# Changes to a minibinder against an actinomycete protein

The target was a pyridoxamine 5'-phosphate oxidase putative domain-containing protein from Actinomycetes.

Target sequence: MALTENDRAELLAEPLSAVLSVAAGESRGPLSVPLWFLHDTASGDLLMTTEEASRKVALLRASRRATVLVQRSAPTMRYAAAEGAVSFSPTDRDLLYRIVDRYLPAEHRDHYVARSPVDTFVTVRLTPQRWIGGDLGPAASLPPVEG

Starting minibinder sequence: DDEDENDNSPRVRPLKDFLKDIMADYFKSMGDDEMAAKVESMSYAQLKRLARSNAGLIGLFSFLD

All structures and effects on binding were computed, and none was measured.

## 1. Arg11 to His

Binder Arg11, in the first helix, packed against target Ala53. Changing it to His was predicted to hurt binding relative to the starting sequence, which remained the template (the best design so far, on which each change was made).

The variant could not be placed reliably on the target. His is shorter than Arg and mostly uncharged, but without a dependable structure the cause was unclear.

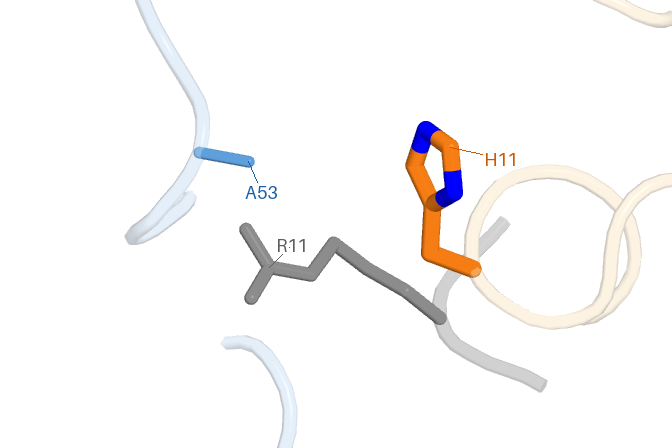
Arg11 to His near target Ala53, with the old side chain gray, the new one orange and target residues blue. Only one of the repeated predictions is pictured each time, with dashes for its possible hydrogen bonds; only those that persist from model to model count as bonds in the text.

## 2. Leu60 to Met

Binder Leu60, in the fourth helix, rested against target Tyr112. The change to Met gave a much better predicted binder, which became the template.

Met60 packed against target Trp36, Leu104 and Tyr112, and its backbone hydrogen-bonded to Tyr112. Binder Ile22 and Asp25 gained packing with target His111, as did binder Ser62 with target Pro34, while binder Pro14 loosened from target Pro117. The flexible, unbranched Met side chain may have fitted this hydrophobic patch better than the branched Leu.

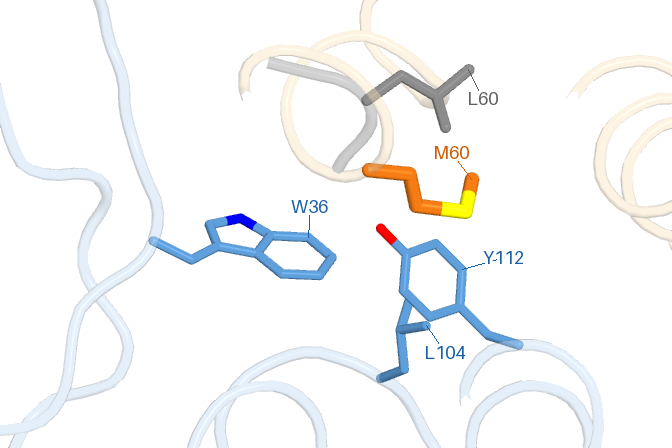
Leu60 to Met with target Trp36, Leu104 and Tyr112.

## 3. Pro14 to Ala, Leu15 to Asn and Asp65 to Phe

In the first helix, binder Pro14 grazed target Pro117 and Leu15 packed against target Glu51. The terminal Asp65 lightly touched target Val33, Ser54 and Lys56. Changing them to Ala, Asn and Phe loosened the modelled hold on the target, and the template was kept.

Ala14 had no lasting contact, Asn15 hydrogen-bonded to Glu51, and Phe65 only brushed Val33 and Lys56. Losing nonpolar packing at position 15 or a negative charge near Lys56 could have contributed, but the changes were not separated.

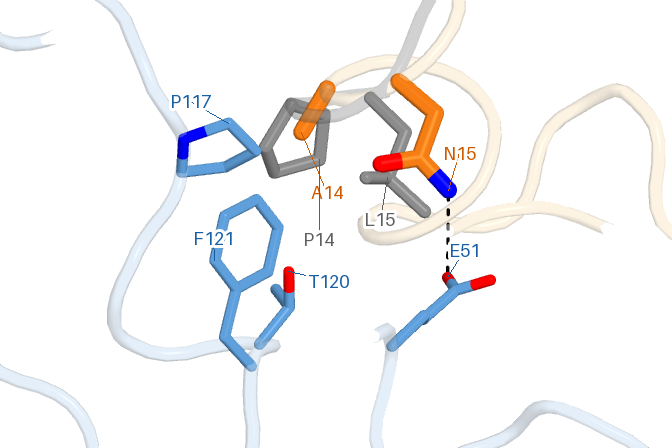
Leu15 to Asn and Pro14 to Ala with target Glu51, Pro117, Thr120 and Phe121.

## 4. Arg11 to His, Leu15 to Asn and Ile58 to Val

In the template, binder Arg11 formed a salt bridge with target Glu51 and packed against Ala53. Binder Leu15 also lay against Glu51, while Ile58, in the fourth helix, had no stable target contact. Together, His11, Asn15 and Val58 were predicted to hurt binding severely and were discarded.

His11 scarcely reached Glu51, Asn15 hydrogen-bonded to target Glu51 and Thr120, and Val58 grazed target Pro34. The new hydrogen bonds apparently did not make up for the lost salt bridge and Leu packing.

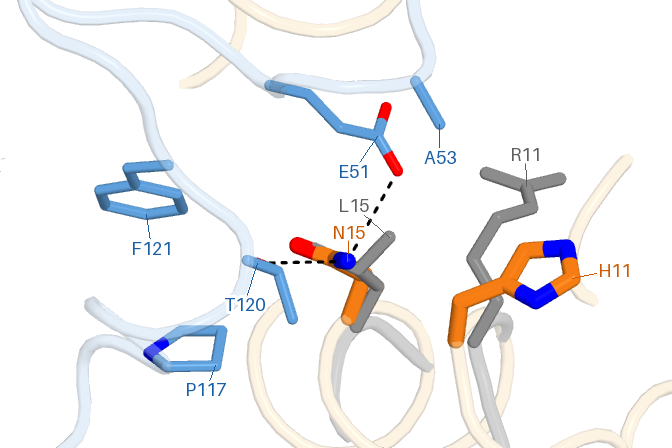
Leu15 to Asn and Arg11 to His with target Glu51, Ala53, Pro117, Thr120 and Phe121.

## 5. Arg11 to His, Leu15 to Asn and Ser29 to Glu

The changes at binder Arg11 and Leu15, both in contact with target Glu51, were repeated. Binder Ser29, in the first helix and hydrogen-bonded to target His108, also became Glu. The result was a much worse predicted binder, which was set aside.

His11 retained only the packing with target Ala53, and Asn15 again bonded to Glu51 and Thr120. Glu29 kept the bond to His108 but lay near target Glu107, where like charges may have repelled. Binder Ile22 and Asp25 also lost their packing with target His111.

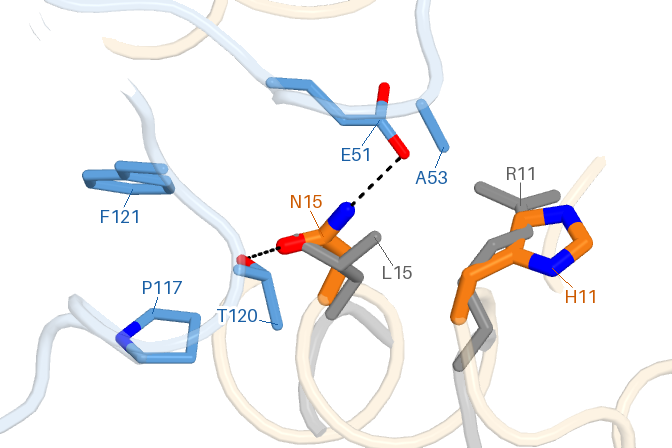
Leu15 to Asn and Arg11 to His beside target Glu51, Ala53, Pro117, Thr120 and Phe121.

## 6. Leu15 to Glu, Asp21 to Phe and Ser62 to Ala

Binder Leu15 packed against target Glu51, and Asp21, further along the helix, made a hydrogen bond to target His111 and a salt bridge with Arg115. Binder Ser62, in the terminal loop, lay against target Pro34 and bonded to its backbone. Changing them to Glu, Phe and Ala left the predicted hold far looser, and the template was retained.

No dependable complex emerged. Each change was a plausible liability: Glu15 could bring a like charge toward Glu51, Phe21 could not form a salt bridge, and Ala62 lacked a hydroxyl.

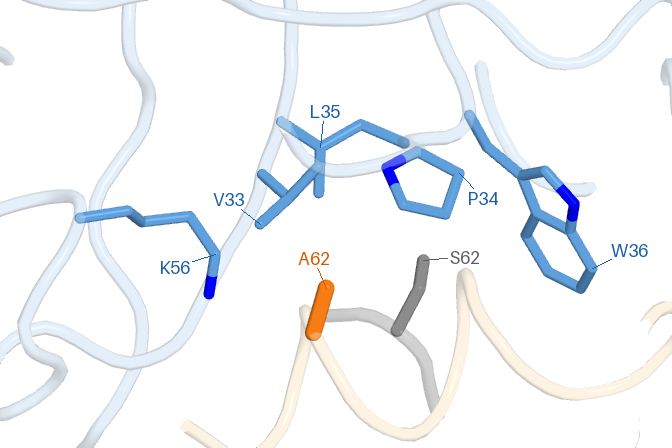
Ser62 to Ala with target Val33, Pro34, Leu35, Trp36 and Lys56.

## 7. Leu15 to Val, Asp21 to Thr and Met60 to Glu

Binder Leu15 contacted target Glu51, Asp21 paired with target His111 and Arg115, and Met60 occupied the target's Trp36, Leu104 and Tyr112 patch. Their replacement by Val, Thr and Glu appeared highly damaging to computed binding and was not carried forward.

Val15 packed against target Thr120 instead, and Thr21 only skimmed His111 and Arg115. Glu60 kept the partners of Met60 but put a carboxylate among hydrophobic groups. That mismatch and the lost salt bridge were both likely costs.

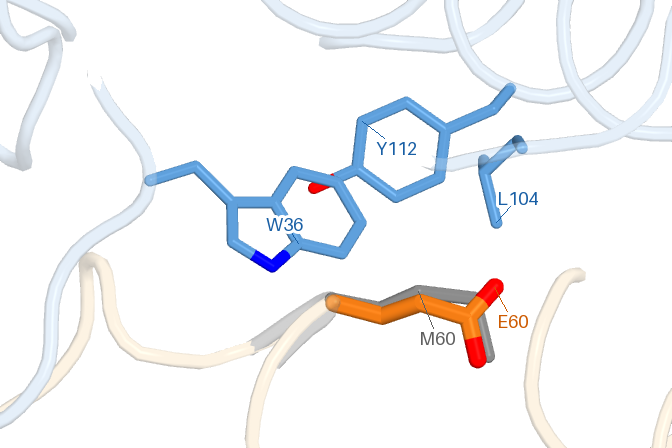
Met60 to Glu with target Trp36, Leu104 and Tyr112.

## 8. Arg11 to His

Binder Arg11, which paired with target Glu51 and packed against Ala53, was changed to His alone, this time with Met60 present. The variant was a worse predicted binder, and Arg11 stayed.

His11 made only glancing contact with either residue, and the backbone hydrogen bond between binder Phe63 and target Glu51 disappeared. In this background, His apparently offered too little in exchange for the salt bridge.

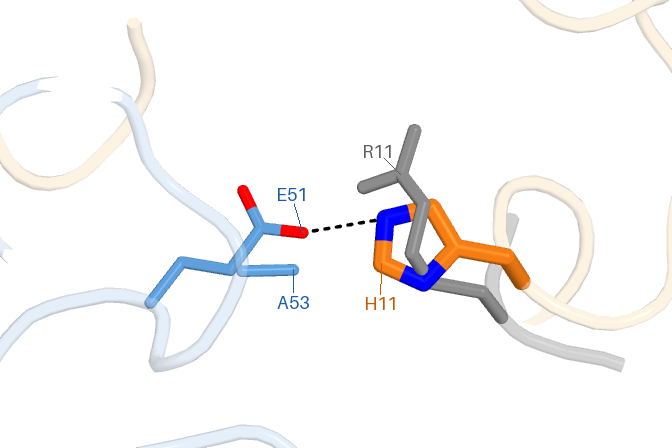
Arg11 to His with target Glu51 and Ala53.

## 9. Ser9 to Leu

Binder Ser9, in the loop before the first helix, had no persistent target contact. Changing it to Leu left the predicted hold about as it was, and the template was unchanged.

Leu9 also stayed clear of the target, which probably explained the indifference. Binder Leu64 and Asp65 gained contacts along target Ser54 to Lys56, without evident benefit.

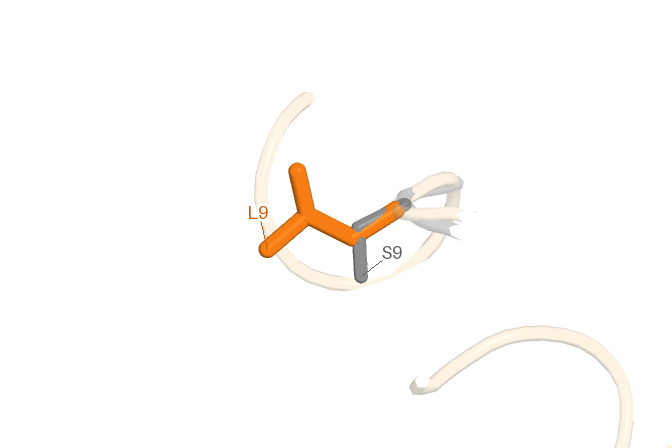
Ser9 to Leu, with no target residue near enough to be drawn.

## 10. Arg11 to His, Pro14 to Ala and Ala24 to Ser

Binder Arg11 contacted target Glu51 and Ala53, Pro14 grazed target Pro117, and Ala24, also in the first helix, made no regular target contact. The combination of His11, Ala14 and Ser24 was predicted to help binding and became the template.

His11 hydrogen-bonded to Glu51 and packed against Ala53 and target Thr120. Ala14 settled against Pro117, while Ser24 remained off the interface. Binder Asp65 gained contacts with target Ser54 and Arg55 and a salt bridge with Lys56, although binder Phe63 lost its backbone bond to Glu51.

His11 had been unfavorable alone, and Ala14 had appeared in the weaker design 3, so the gain seemed to depend on the combination. Removing the rigid Pro may have let the helix seat His11 better, but no design isolated that effect.

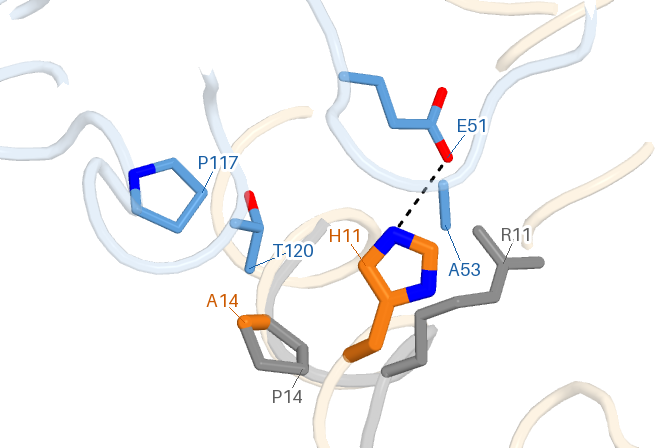
Arg11 to His and Pro14 to Ala with target Glu51, Ala53, Pro117 and Thr120.

## 11. Phe18 to His, Tyr44 to Val and Gly59 to Ala

Binder Phe18, in the first helix, packed against target Tyr112, Arg115, Ser116 and Pro117. Binder Tyr44, in the third helix, brushed target Glu51, and Gly59, in the fourth, brushed target Trp36. Changing them to His, Val and Ala gave a far poorer predicted binder, which was dropped.

The binding position was uncertain. The smaller, more polar His may have filled the Phe18 site poorly, though either other change could have contributed.

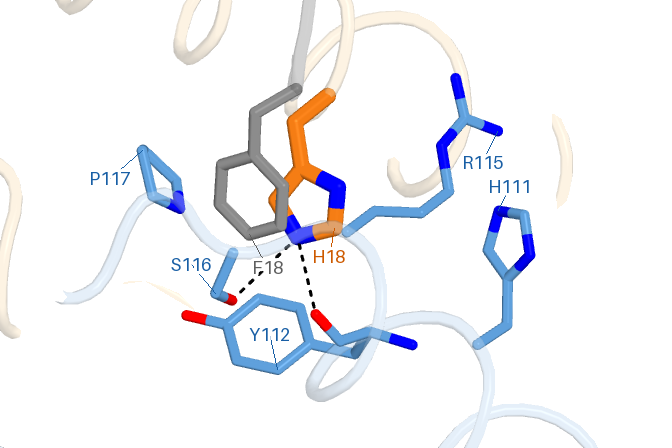
Phe18 to His with target His111, Tyr112, Arg115, Ser116 and Pro117.

## 12. Phe18 to Leu, Asp25 to Ser and Ser62 to Asn

Binder Phe18 lay in its site between target Tyr112 and Pro117, Asp25 packed against target His111, and Ser62 bonded to the backbone of target Pro34. With Leu, Ser and Asn in their places, the modelled hold was much looser, and the template stood.

No reliable arrangement was found. Leu preserved hydrophobicity but not the broad aromatic face, which may have mattered, although its effect could not be separated from the others.

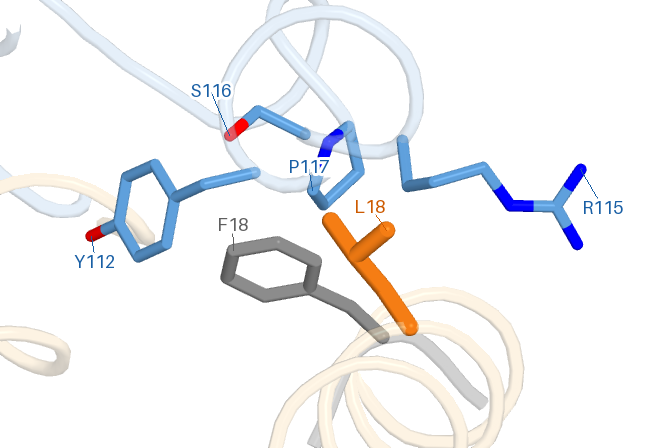
Phe18 to Leu, overlaid on the template's pose, with target Tyr112, Arg115, Ser116 and Pro117.

## 13. Tyr44 to Arg

Binder Tyr44 made only slight contact with target Glu51. Changing it to Arg was predicted to hurt binding greatly, and Tyr was retained.

Despite the possibility of a charge pair with Glu51, the variant had no well-defined placement. The interface contacts did not explain the loss; Tyr44 may have supported the binder's own fold.

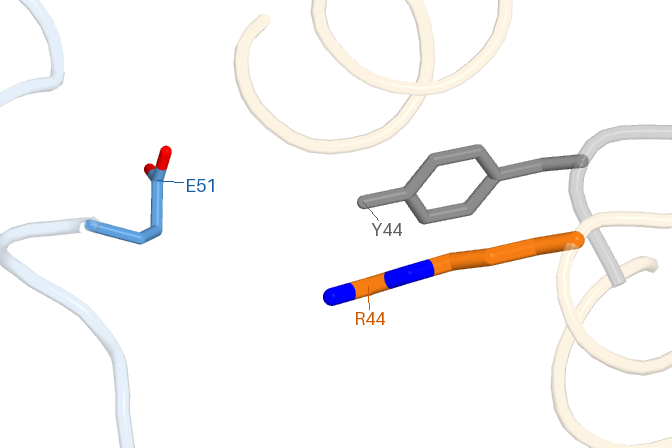
Tyr44 to Arg near target Glu51.

## 14. Leu15 to Tyr, Phe18 to His and Gly59 to Trp

Binder Leu15 rested on target Glu51, Phe18 on target Tyr112 and Arg115 to Pro117, and Gly59 lay just beside target Trp36. Substituting Tyr, His and Trp produced a much worse predicted binder, which was not adopted.

The complex was again uncertain. Bulky rings at positions 15 and 59 may have crowded the interface, while His18 repeated a change from the similarly poor design 11.

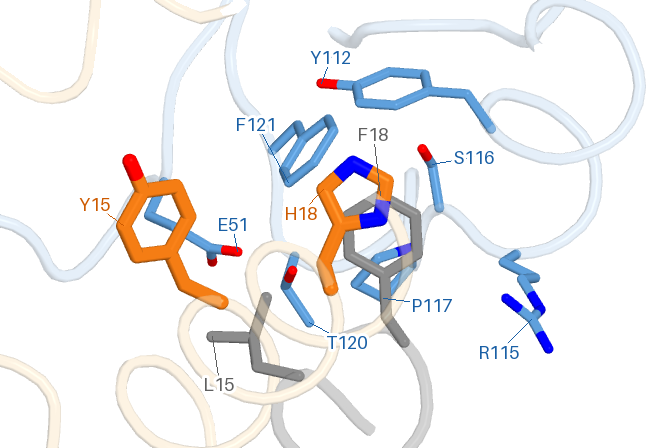
Phe18 to His and Leu15 to Tyr with target Glu51, Tyr112, Arg115, Ser116, Pro117, Thr120 and Phe121.

## 15. Phe61 to Leu

Binder Phe61, in the fourth helix, touched target Tyr112 only lightly. Changing it to Leu left the computed hold far looser, so Phe stayed.

Leu61 had no consistent target contact. Binder Ile22 and Asp25 lost their packing with target His111, and binder Ser62 lost its bond to target Pro34. These scattered losses suggested that the ring had helped position other interface residues.

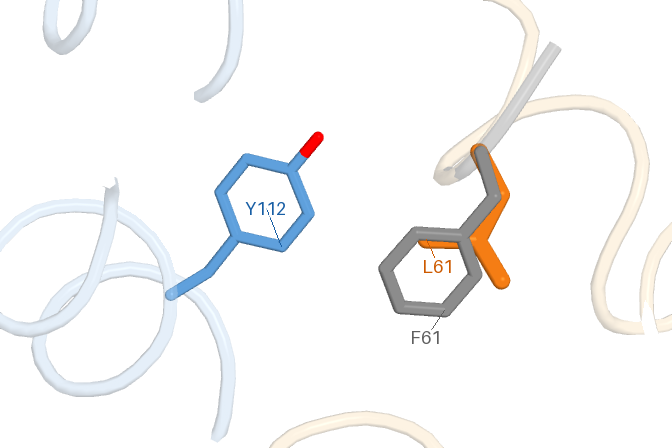
Phe61 to Leu near target Tyr112.

## 16. Gly59 to Met

Binder Gly59 made marginal contact with target Trp36. The change to Met seemed to hurt predicted binding and was not kept.

Met59 packed against target Ser17, Pro34, Leu35 and Trp36, and binder Phe63 regained its backbone bond to target Glu51. However, binder Asp65 lost its contacts with target Ser54 and Arg55 and its salt bridge with Lys56. The added bulk may have shifted the binder's tail, outweighing the new packing.

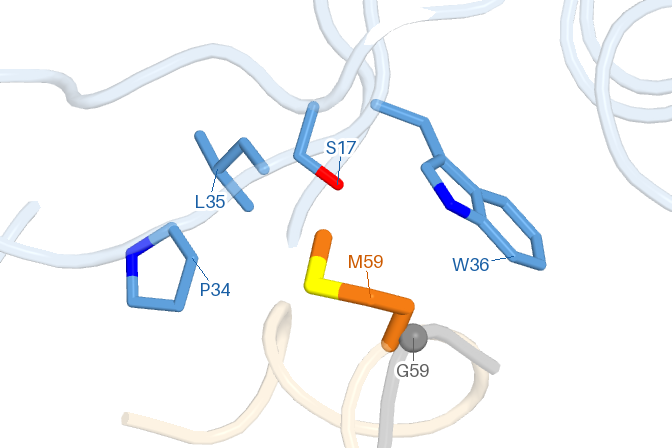
Gly59 to Met with target Ser17, Pro34, Leu35 and Trp36.

## 17. His11 to Arg, Asp21 to Glu and Met60 to Leu

Binder His11 contacted target Glu51, Ala53 and Thr120, Asp21 paired with target His111 and Arg115, and Met60 packed against target Trp36, Leu104 and Tyr112. Restoring Arg11 and Leu60 while changing Asp21 to Glu gave a far worse predicted binder, and the template was kept.

The variant could not be positioned with confidence. Reversing the favorable change of design 2 probably contributed, and the longer Glu21 may have disturbed the pairing despite keeping its charge.

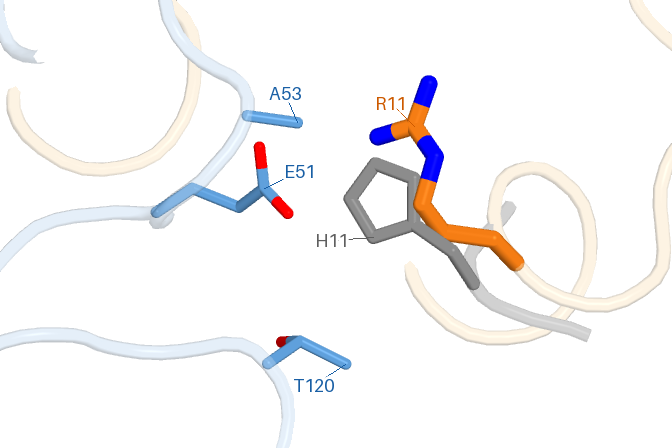
His11 to Arg with target Glu51, Ala53 and Thr120.

## 18. His11 to Arg, Ile22 to Met and Met60 to Leu

Binder His11, by target Glu51, and Met60, in the hydrophobic patch, were again returned to Arg and Leu. Binder Ile22, in the first helix against target His111 and Tyr112, became Met. The predicted hold was much looser, and the changes were discarded.

Arg11 formed a salt bridge with Glu51, Met22 additionally reached target Arg115, and Leu60 touched the same residues as Met60 had. Binder Asp21 and Asp25 lost contacts with His111, which may have contributed. Any advantage of Met60 thus seemed to lie in fit rather than in which residues it reached.

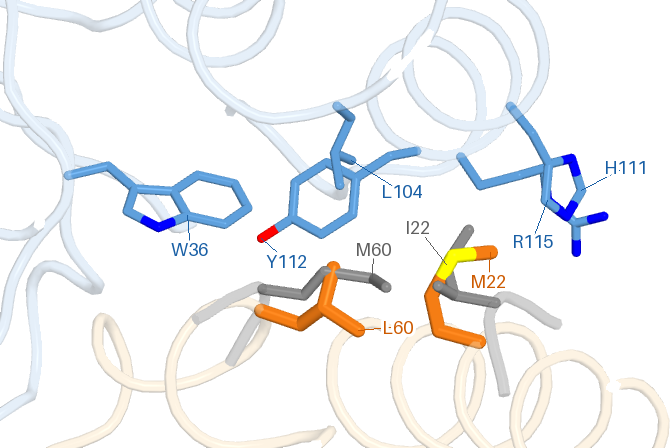
Met60 to Leu and Ile22 to Met with target Trp36, Leu104, His111, Tyr112 and Arg115.

## Final design and what the predictions favored

Design 10 was the best overall, carrying Arg11 to His, Pro14 to Ala, Ala24 to Ser and Leu60 to Met. It had a confidently modelled interface and was predicted to bind far better than the starting sequence.

Final sequence: DDEDENDNSPHVRALKDFLKDIMSDYFKSMGDDEMAAKVESMSYAQLKRLARSNAGLIGMFSFLD

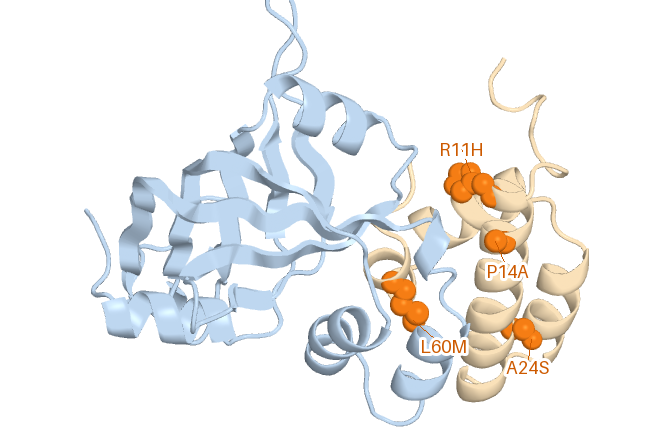
The final complex, with the target pale blue, the binder pale orange and side chains differing from the start shown as orange spheres.

The predictions most clearly favored a flexible hydrophobic side chain, Met, at binder position 60, against target Trp36, Leu104 and Tyr112. Along the first helix they favored an aromatic Phe18 between target Tyr112 and Pro117, a short acidic Asp21 facing target His111 and Arg115, Ile22 and Asp25 against His111, and a nonpolar Leu15 against target Glu51. These first-helix preferences were less certain because the positions were only changed alongside others. His11 was favored over Arg only in the company of Ala14 and Ser24.

In the binder's tail, the favored design placed the small polar Ser62 at target Pro34, the aromatic Phe63 against target Thr50 and Phe121, and the acidic Asp65 at target Lys56. The predictions argued against bulk at binder position 59 and against replacing Tyr44 or Phe61, even though both hardly touched the target. More tentatively, they disfavored acidic side chains in the hydrophobic patch or next to target Glu51 and Glu107.